The target is a LUD domain-containing protein from Chloroflexota.

Target sequence: MTPDLERLLGGEAASDATSDPPEDGRWDAPWDALGDVPARLHAAVAPRRLVIGWATVELDRAEVEVGAALAAGLGPDLPIRDDAPDDELLGARCRLLRSARGEVLLLEPSTEGRLAAALARHDEGPLVRFLFGGSDGPERARQAGLVPSASGDGPFGSERLVLGGPRWGPFLLLVAE

Starting minibinder: MKEKWIKWLEQFDLTELAVRKDFYKSNPEEAVLADVDLGASSYTGSLQEYYEAVLEVIERKLR

In silico complex, binder last:
């Protein structure tokens, strides 16, 4: 487990798209393929909550690694694991980890879909972002020139994928909540 | 030879190829030996040829 995951989980990426620790290109490199789309989406939707999705080939191993980052600095308290519904649009089974530091959704391929393609193209890591933009989030995204997909069921309820990027992601999901 | 590895690896889907890519990065010799044990036992190329074949099959399937 690395300090870079701890910084990602600190919430700065969720609340401030313009400031960041600049040095860690490992987790940011796949997102270069989307250009300014993440920033445009965030500005358009103004999400009240953002959850990082961690792509993995094996949930149990990722839970240990990400769980250690979520527990860092909290003494003996372990992260709370919650079952989460599958993500239909990404083809993934999901597991939510939570602690006082934040939350991360783990995603493992359940079908040969978008998440499997992402893991084949990229290393495991934070390849998914869930933006909670409310019921009018898709319309706001469209007004900014972005193209939400048809609705699908996901770990946080109804969601839409922002289209236009490579089929192997990374992925931006608009959650109706 | 890379071509023999490619022919062997084509049977696997993207998830199984992602597993092999990840395993190779952690332990190249054991990753190759695992596929030899599954039935590719006649292959004697370099470790790098195996990895290049994994990546090549991934690219073909992402096309």
């Amino acid at each position: 487990m690395t300090p870079d995951l701890e910084r990602l989980l600190g919430g700065e990426a969720a609340s401030d798209a313009t400031s960041d620790p600049p040095e860690d290109g490992r987790w940011d490199a796949p997102w270069d393929a989307l250009g300014d789309v993440p920033a445009r989406l965030h500005a358009a939707v103004a999400p009240r909550r953002l959850v990082i999705g961690w792509a993995t080939v094996e949930l149990d191993r990722a839970e240990v690694e990400v769980g250690a980052a979520l527990a860092a600095g909290l003494g003996p308290d372990l992260p709370i694991r919650d079952d989460a519904p599958d993500d239909e649009l990404l083809g993934a089974r999901c597991r939510l980890l939570r602690s006082a530091r934040g939350e991360v959704l783990l995603l493992e391929p359940s079908t040969e879909g978008r998440l499997a393609a992402a893991l084949a193209r990229h290393d495991e890591g934070p390849l998914v972002r869930f933006l909670f933009g409310g019921s009018d989030g898709p319309e706001r995204a469209r007004q900014a020139g972005l193209v939400p997909s048809a609705s699908g069921d996901g770990p946080f309820g109804s969601e839409r994928l922002v289209l236009g990027g490579p089929r192997w992601g990374p992925f931006l999901l608009l959650v109706a909540e | 030879m890379k071509e023999k590895w490619i022919k062997w690896l084509e049977q696997f889907d993207l998830t199984e190829l992602a597993v092999r890519k990840d395993f190779y990065k952690s332990n190249p010799e054991e990753a190759v030996l695992a596929d030899v044990d599954l039935g590719a036992s006649s292959y004697t190329g370099s470790l790098q040829e195996y990895y290049e074949a994994v990546l090549e099959v991934i690219e073909r399937k992402l096309r």

Every structure and binding effect described here was predicted by computation, not measured.

The first design, Asp22→Ala in binder helix 2, ranked higher than the starting sequence and became the working design. Aspartate had formed a salt bridge with target Arg61 but lay near the negative target Glu124, whereas alanine only grazed target Val57 and Glu124. Relief of that repulsion probably outweighed the lost bridge.

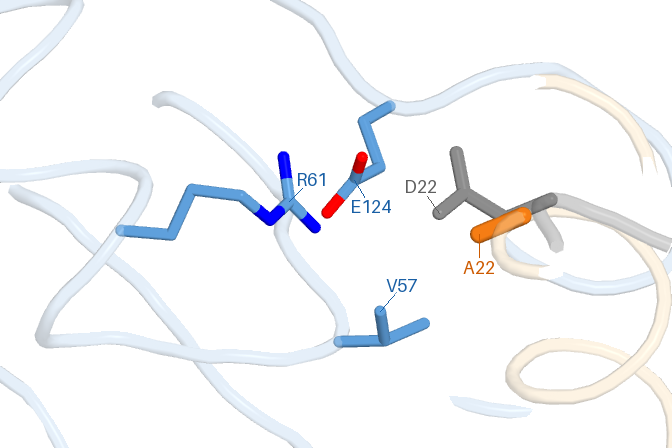
Asp22→Ala, with the old side chain gray, the new one orange, and target Val57, Arg61 and Glu124 blue. Each close-up shows one of several predicted models, with close polar atoms joined by dashes; a bond that most other predictions lack is treated as absent in the text.

Asp13→Asn + Ala18→Tyr + Lys21→Gln + Lys61→Tyr gave a large predicted loss and was dropped. The binder could no longer be placed reliably. Its Ala18 had rested against target Leu119 and its Lys21 had hydrogen-bonded to the target backbone, so crowding or lost bonds were plausible causes, but no substitution could be singled out.

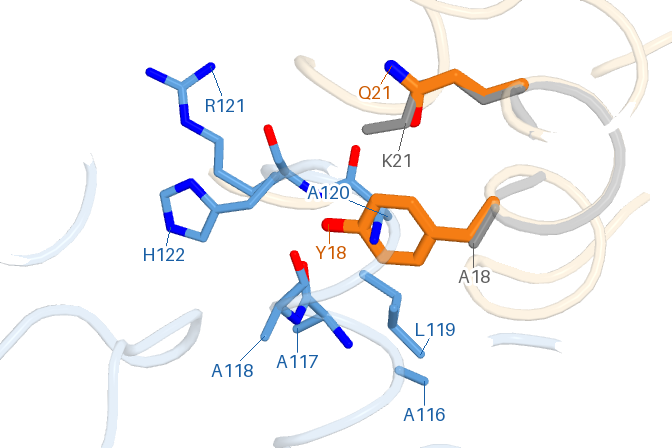
Lys21→Gln and Ala18→Tyr, laid onto the earlier pose beside target Ala116 through His122.

Ser42→Pro, in a binder loop, outperformed the working design in silico and was kept. Neither residue had a steady contact with the target, so contacts did not explain the gain. Proline restricts backbone motion and may have stiffened the loop.

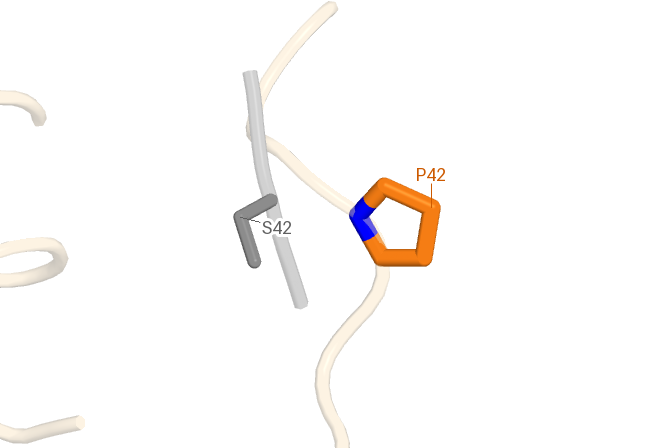
Ser42→Pro, with no target residue close enough to draw.

Glu59→Gln, in binder helix 4, left the ranking about the same and was not adopted. The salt bridge to target Arg121 disappeared and no lasting contact replaced it, suggesting that this charge pair contributed little.

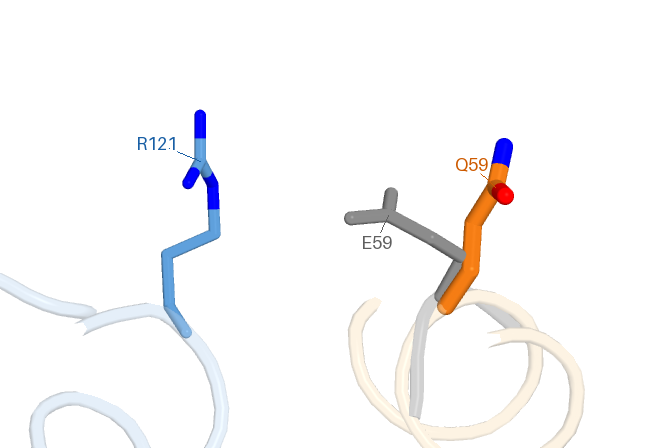
Glu59→Gln beside target Arg121.

Ile58→Ser, in the same helix, scored below the working design and was discarded. Both side chains touched target Ala120, but small, polar serine probably covered its methyl group less well. Binder Lys25 also came near the like-charged target Arg26.

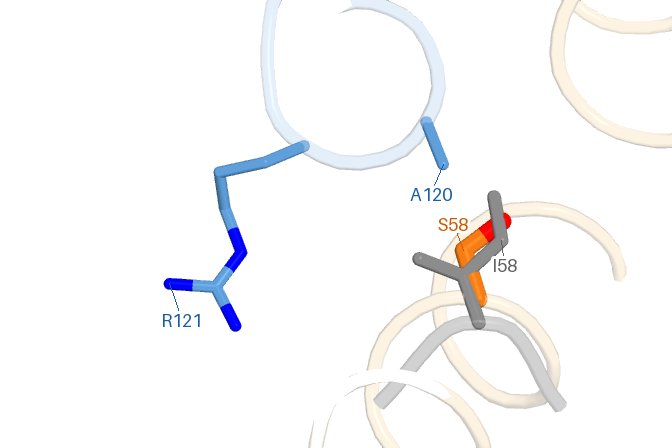
Ile58→Ser with target Ala120 and Arg121.

Leu14→Val + Thr15→Gln + Lys21→Arg + Lys25→His, all in binder helix 2, ranked far lower and was rejected. Previously, leucine had packed against target Glu112, Ala116, Ala117 and Ala120, threonine had met target Pro109, and the lysines had engaged the target's backbone and Asp123. With no dependable pose for this design, it was unclear which change mattered.

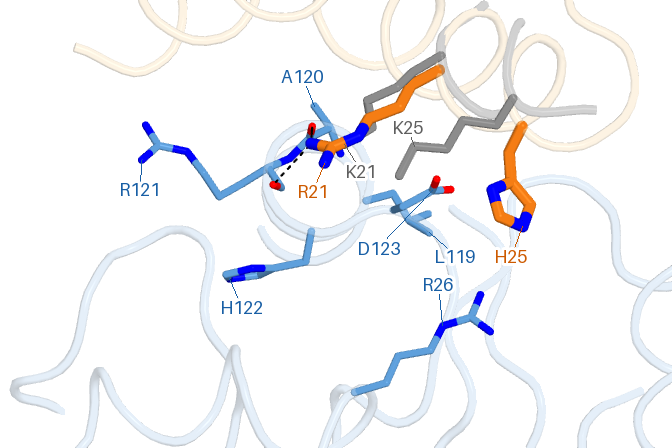
Lys21→Arg and Lys25→His with target Arg26 and Leu119 through Asp123.

With Ala22→Tyr, the design scored about level, and alanine stayed. Where alanine had made only glancing contact, tyrosine lay against target Val57, Arg61 and Glu124 and hydrogen-bonded to that arginine. Added contact brought no clear gain, consistent with the idea that removing the negative charge was what counted here.

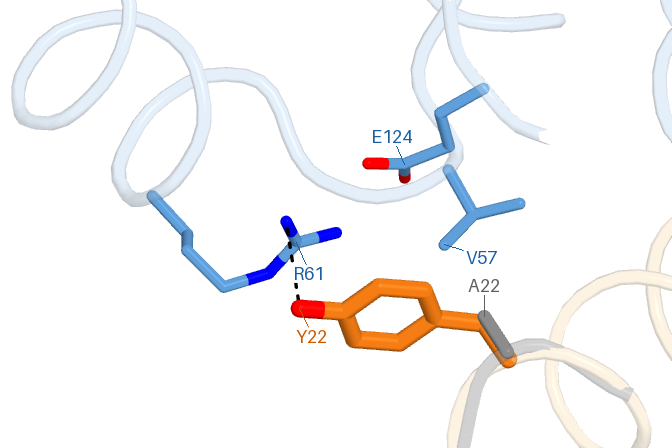
Ala22→Tyr among target Val57, Arg61 and Glu124.

Val19→Lys, in binder helix 2, produced a predicted gain and was carried forward. Both residues packed against target Val57, so the contacts offered no clear reason. Lysine's hydrocarbon stem may have preserved the packing while its charged tip suited the solvent or the acidic target.

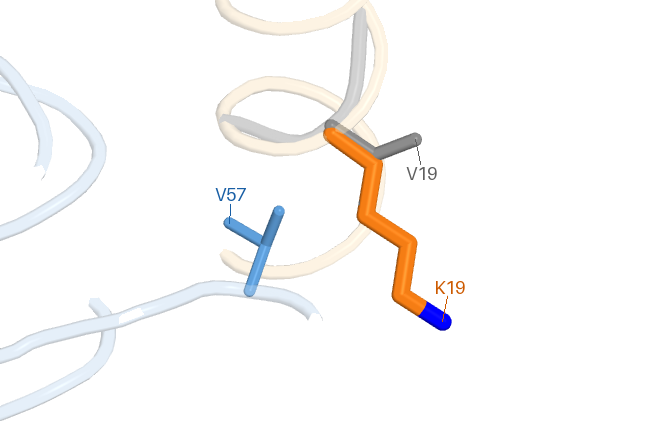
Val19→Lys next to target Val57.

Lys61→Ala, in binder helix 4, made no appreciable predicted difference and was not retained. Both residues hydrogen-bonded to target Arg167 through their backbone, which probably explained why the side chain was dispensable.

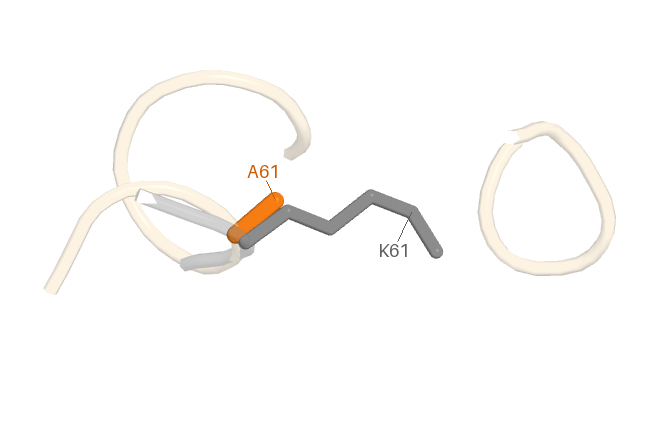
Lys61→Ala, with no target residue near enough to be shown.

Asp13→Asn + Phe23→Ala + Ser26→Arg + Val57→Ala scored above the working design, and all four binder substitutions were kept. In the loop before helix 2, aspartate had placed a negative charge against target Glu112; asparagine kept the packing and formed a hydrogen bond to it. The new arginine in helix 2 lay against target Arg61 despite their like charges, where serine had made no steady contact. Binder positions 23 and 57 had no stable target contact before or after. Replacing repulsion with a hydrogen bond was an attractive explanation, but the pose shifted and no substitution was tested alone.

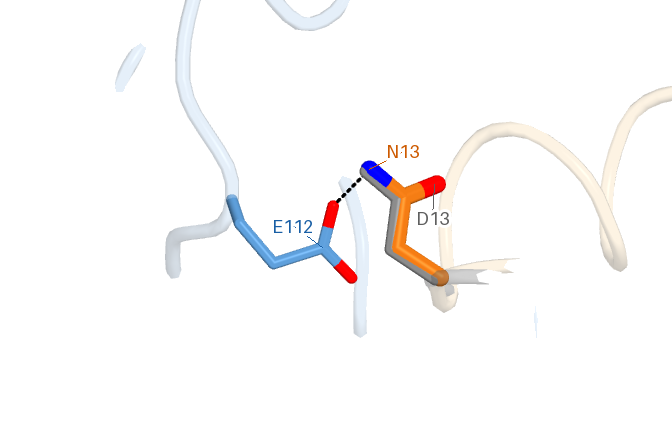
Asp13→Asn beside target Glu112.

Leu62→Gly, near the end of binder helix 4, underperformed severely in silico and was dropped. Leucine had nestled against target Ala117, Arg121 and Trp168, while glycine scarcely reached the arginine. The binder moved, its Leu14 left target Ala116, and its Lys61 lost the bond to target Arg167. The leucine therefore appeared to be a hydrophobic anchor.

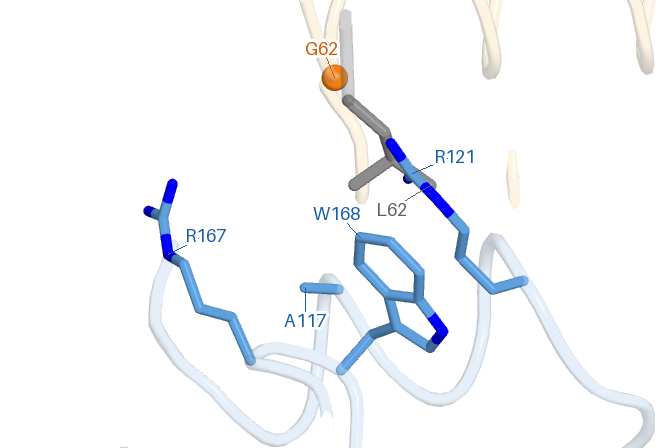
Leu62→Gly with target Ala117, Arg121, Arg167 and Trp168.

Asn13→Pro + Thr15→Gln + Ala23→Lys + Arg26→Glu ranked lower, leaving the working design unchanged. Proline and glutamine touched target Glu112 but lacked their predecessors' hydrogen bonds to it, and the new lysine found no steady partner. In the shifted pose, binder Ala18 lost contact with target Ala120. Salt bridges formed from binder Glu26 to target Arg61 and from binder Lys61 to target Glu112, but apparently did not make up for the combined losses.

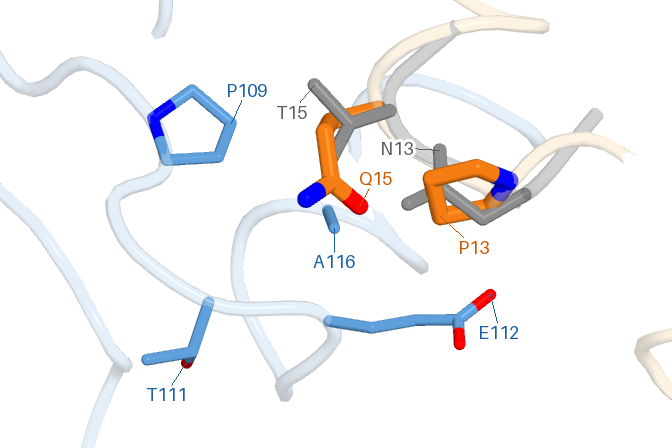
Thr15→Gln and Asn13→Pro with target Pro109, Thr111, Glu112 and Ala116.

Lys21→Arg on its own was roughly neutral in silico, so lysine remained. Lysine had hydrogen-bonded to the backbone of target Leu119, Ala120 and His122, at the end of a helix. With a shift in pose, arginine bonded to the backbone of target Ala120 and Arg121 and leaned on Asp123. Either positive donor seemed to suit this site, as might be expected where a helix leaves carbonyl groups exposed.

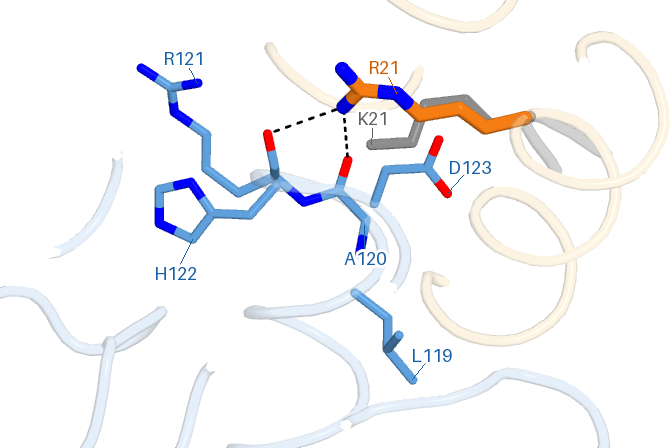
Lys21→Arg alongside target Leu119 through Asp123.

Thr15→Arg + Ala18→Val + Lys25→Asn + Ile58→Val was expected to hurt binding and was set aside. Arginine gained a salt bridge to target Glu112 and a bond to the backbone of target Ser110. Binder Val18 added contact with target Val57, and binder Val58 still met target Ala120. However, asparagine gave up the salt bridge to target Asp123, and as the pose moved, binder Asn13 lost its bond to target Glu112 and binder Leu14 lost packing against target Glu112 and Ala120. Together, the substitutions may have disturbed more useful contacts than they created.

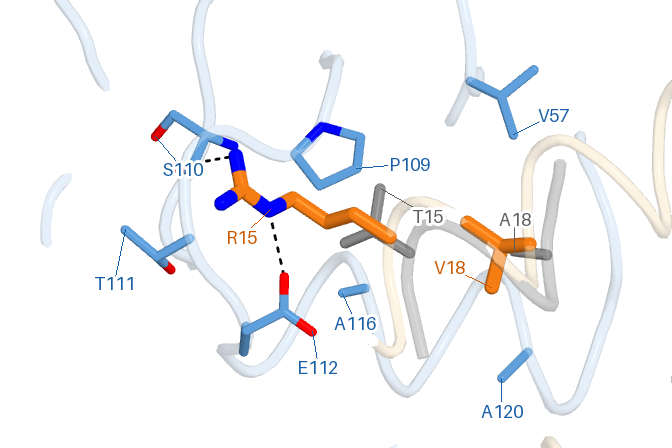
Thr15→Arg and Ala18→Val with target Val57, Pro109 through Glu112, Ala116 and Ala120.

Leu62→Glu scored far below the working design and was rejected. Glutamate formed a salt bridge with target Arg121 and a backbone hydrogen bond to target Arg167, but leucine's packing against target Ala117, Arg121 and Trp168 was gone. The pose changed, costing binder Asn13 its hydrogen bond, Leu14 its contact with target Ala116, and binder Glu59 its salt bridge. Taken with the glycine result, this suggested a need for nonpolar bulk that charge pairing could not meet.

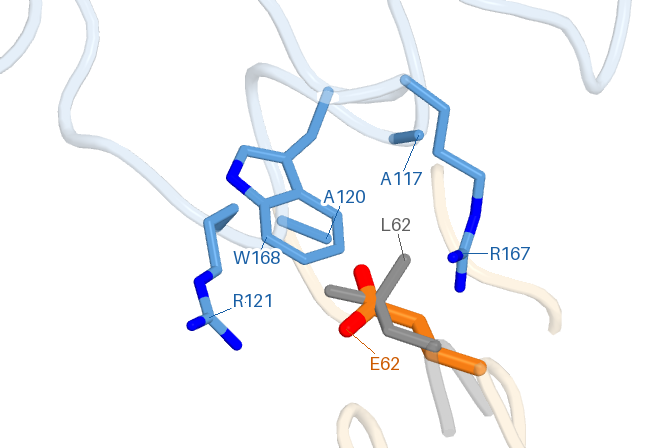
Leu62→Glu among target Ala117, Ala120, Arg121, Arg167 and Trp168.

Glu59→Val ranked about the same as the working design and was not taken up. The salt bridge to target Arg121 was lost, the pose shifted, and binder Lys61 no longer bonded to target Arg167. As with glutamine at this position, the bridge appeared optional.

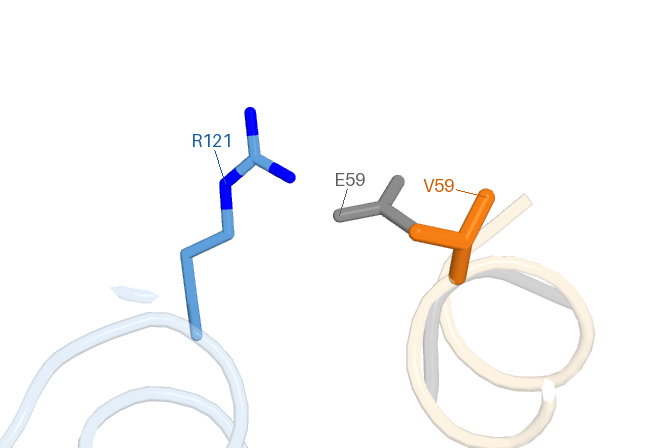
Glu59→Val beside target Arg121.

Leu14→Tyr + Lys21→Arg + Lys25→Glu + Arg26→Tyr brought a large predicted loss and was discarded. Binder Tyr14 still covered target Ala116, Ala117 and Ala120 and bonded to target Arg167, but no longer packed against target Glu112. Binder Glu25 faced target Asp123 with a like charge in place of a salt bridge, while binder Tyr26 touched target Arg61 and bonded to target Glu65. The shifted binder also lost the contacts of its Thr15, Lys61 and Leu62 with target Pro109, Arg167 and Ala117, respectively. Binder Arg21 made the same contacts as when it was neutral alone, so the bulky ring at position 14 and the charge reversal were likelier causes, though neither was isolated.

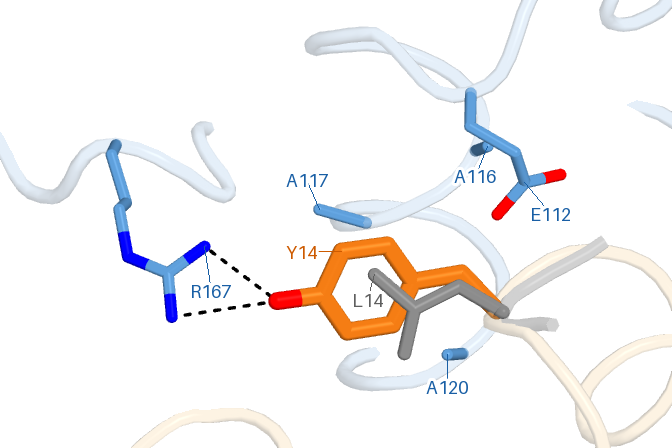
Leu14→Tyr with target Glu112, Ala116, Ala117, Ala120 and Arg167.

The best design overall carried Asp13→Asn + Val19→Lys + Asp22→Ala + Phe23→Ala + Ser26→Arg + Ser42→Pro + Val57→Ala. It ranked far higher than the start, and its interface was predicted with confidence.

Its sequence: MKEKWIKWLEQFNLTELAKRKAAYKRNPEEAVLADVDLGASPYTGSLQEYYEAVLEAIERKLR

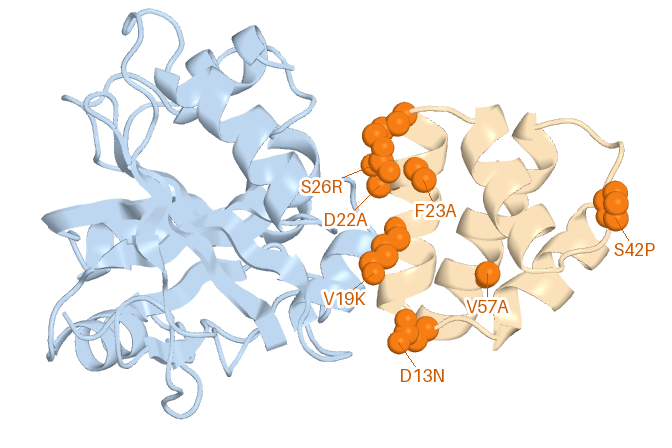
The whole final complex, with the target pale blue, the binder pale orange and the side chains that differ from the start as orange spheres.

The predictions favored a binder that covered the target's alanine-rich helix with nonpolar side chains, here binder Leu14, Ala18, Ile58 and Leu62. The evidence was strongest for Leu62, which also reached target Trp168, and next for Ile58; positions 14 and 18 were changed only in combination. Around this core, they favored neutral hydrogen-bonding residues at binder positions 13 and 15 facing target Glu112, a positive donor at 21 for the target backbone, and lysine at 25 opposite target Asp123, although only position 21 of these was tested alone. Lysine at binder position 19, an uncharged residue at 22 and proline at 42 were also expected to help, while 59 and 61 tolerated the replacements tried.

The predictions disfavored small or polar replacements at binder positions 58 and 62 and, less certainly, acidic side chains beside target Glu112, Asp123 or Glu124. Extra salt bridges brought no predicted gain in designs that also gave up nonpolar packing.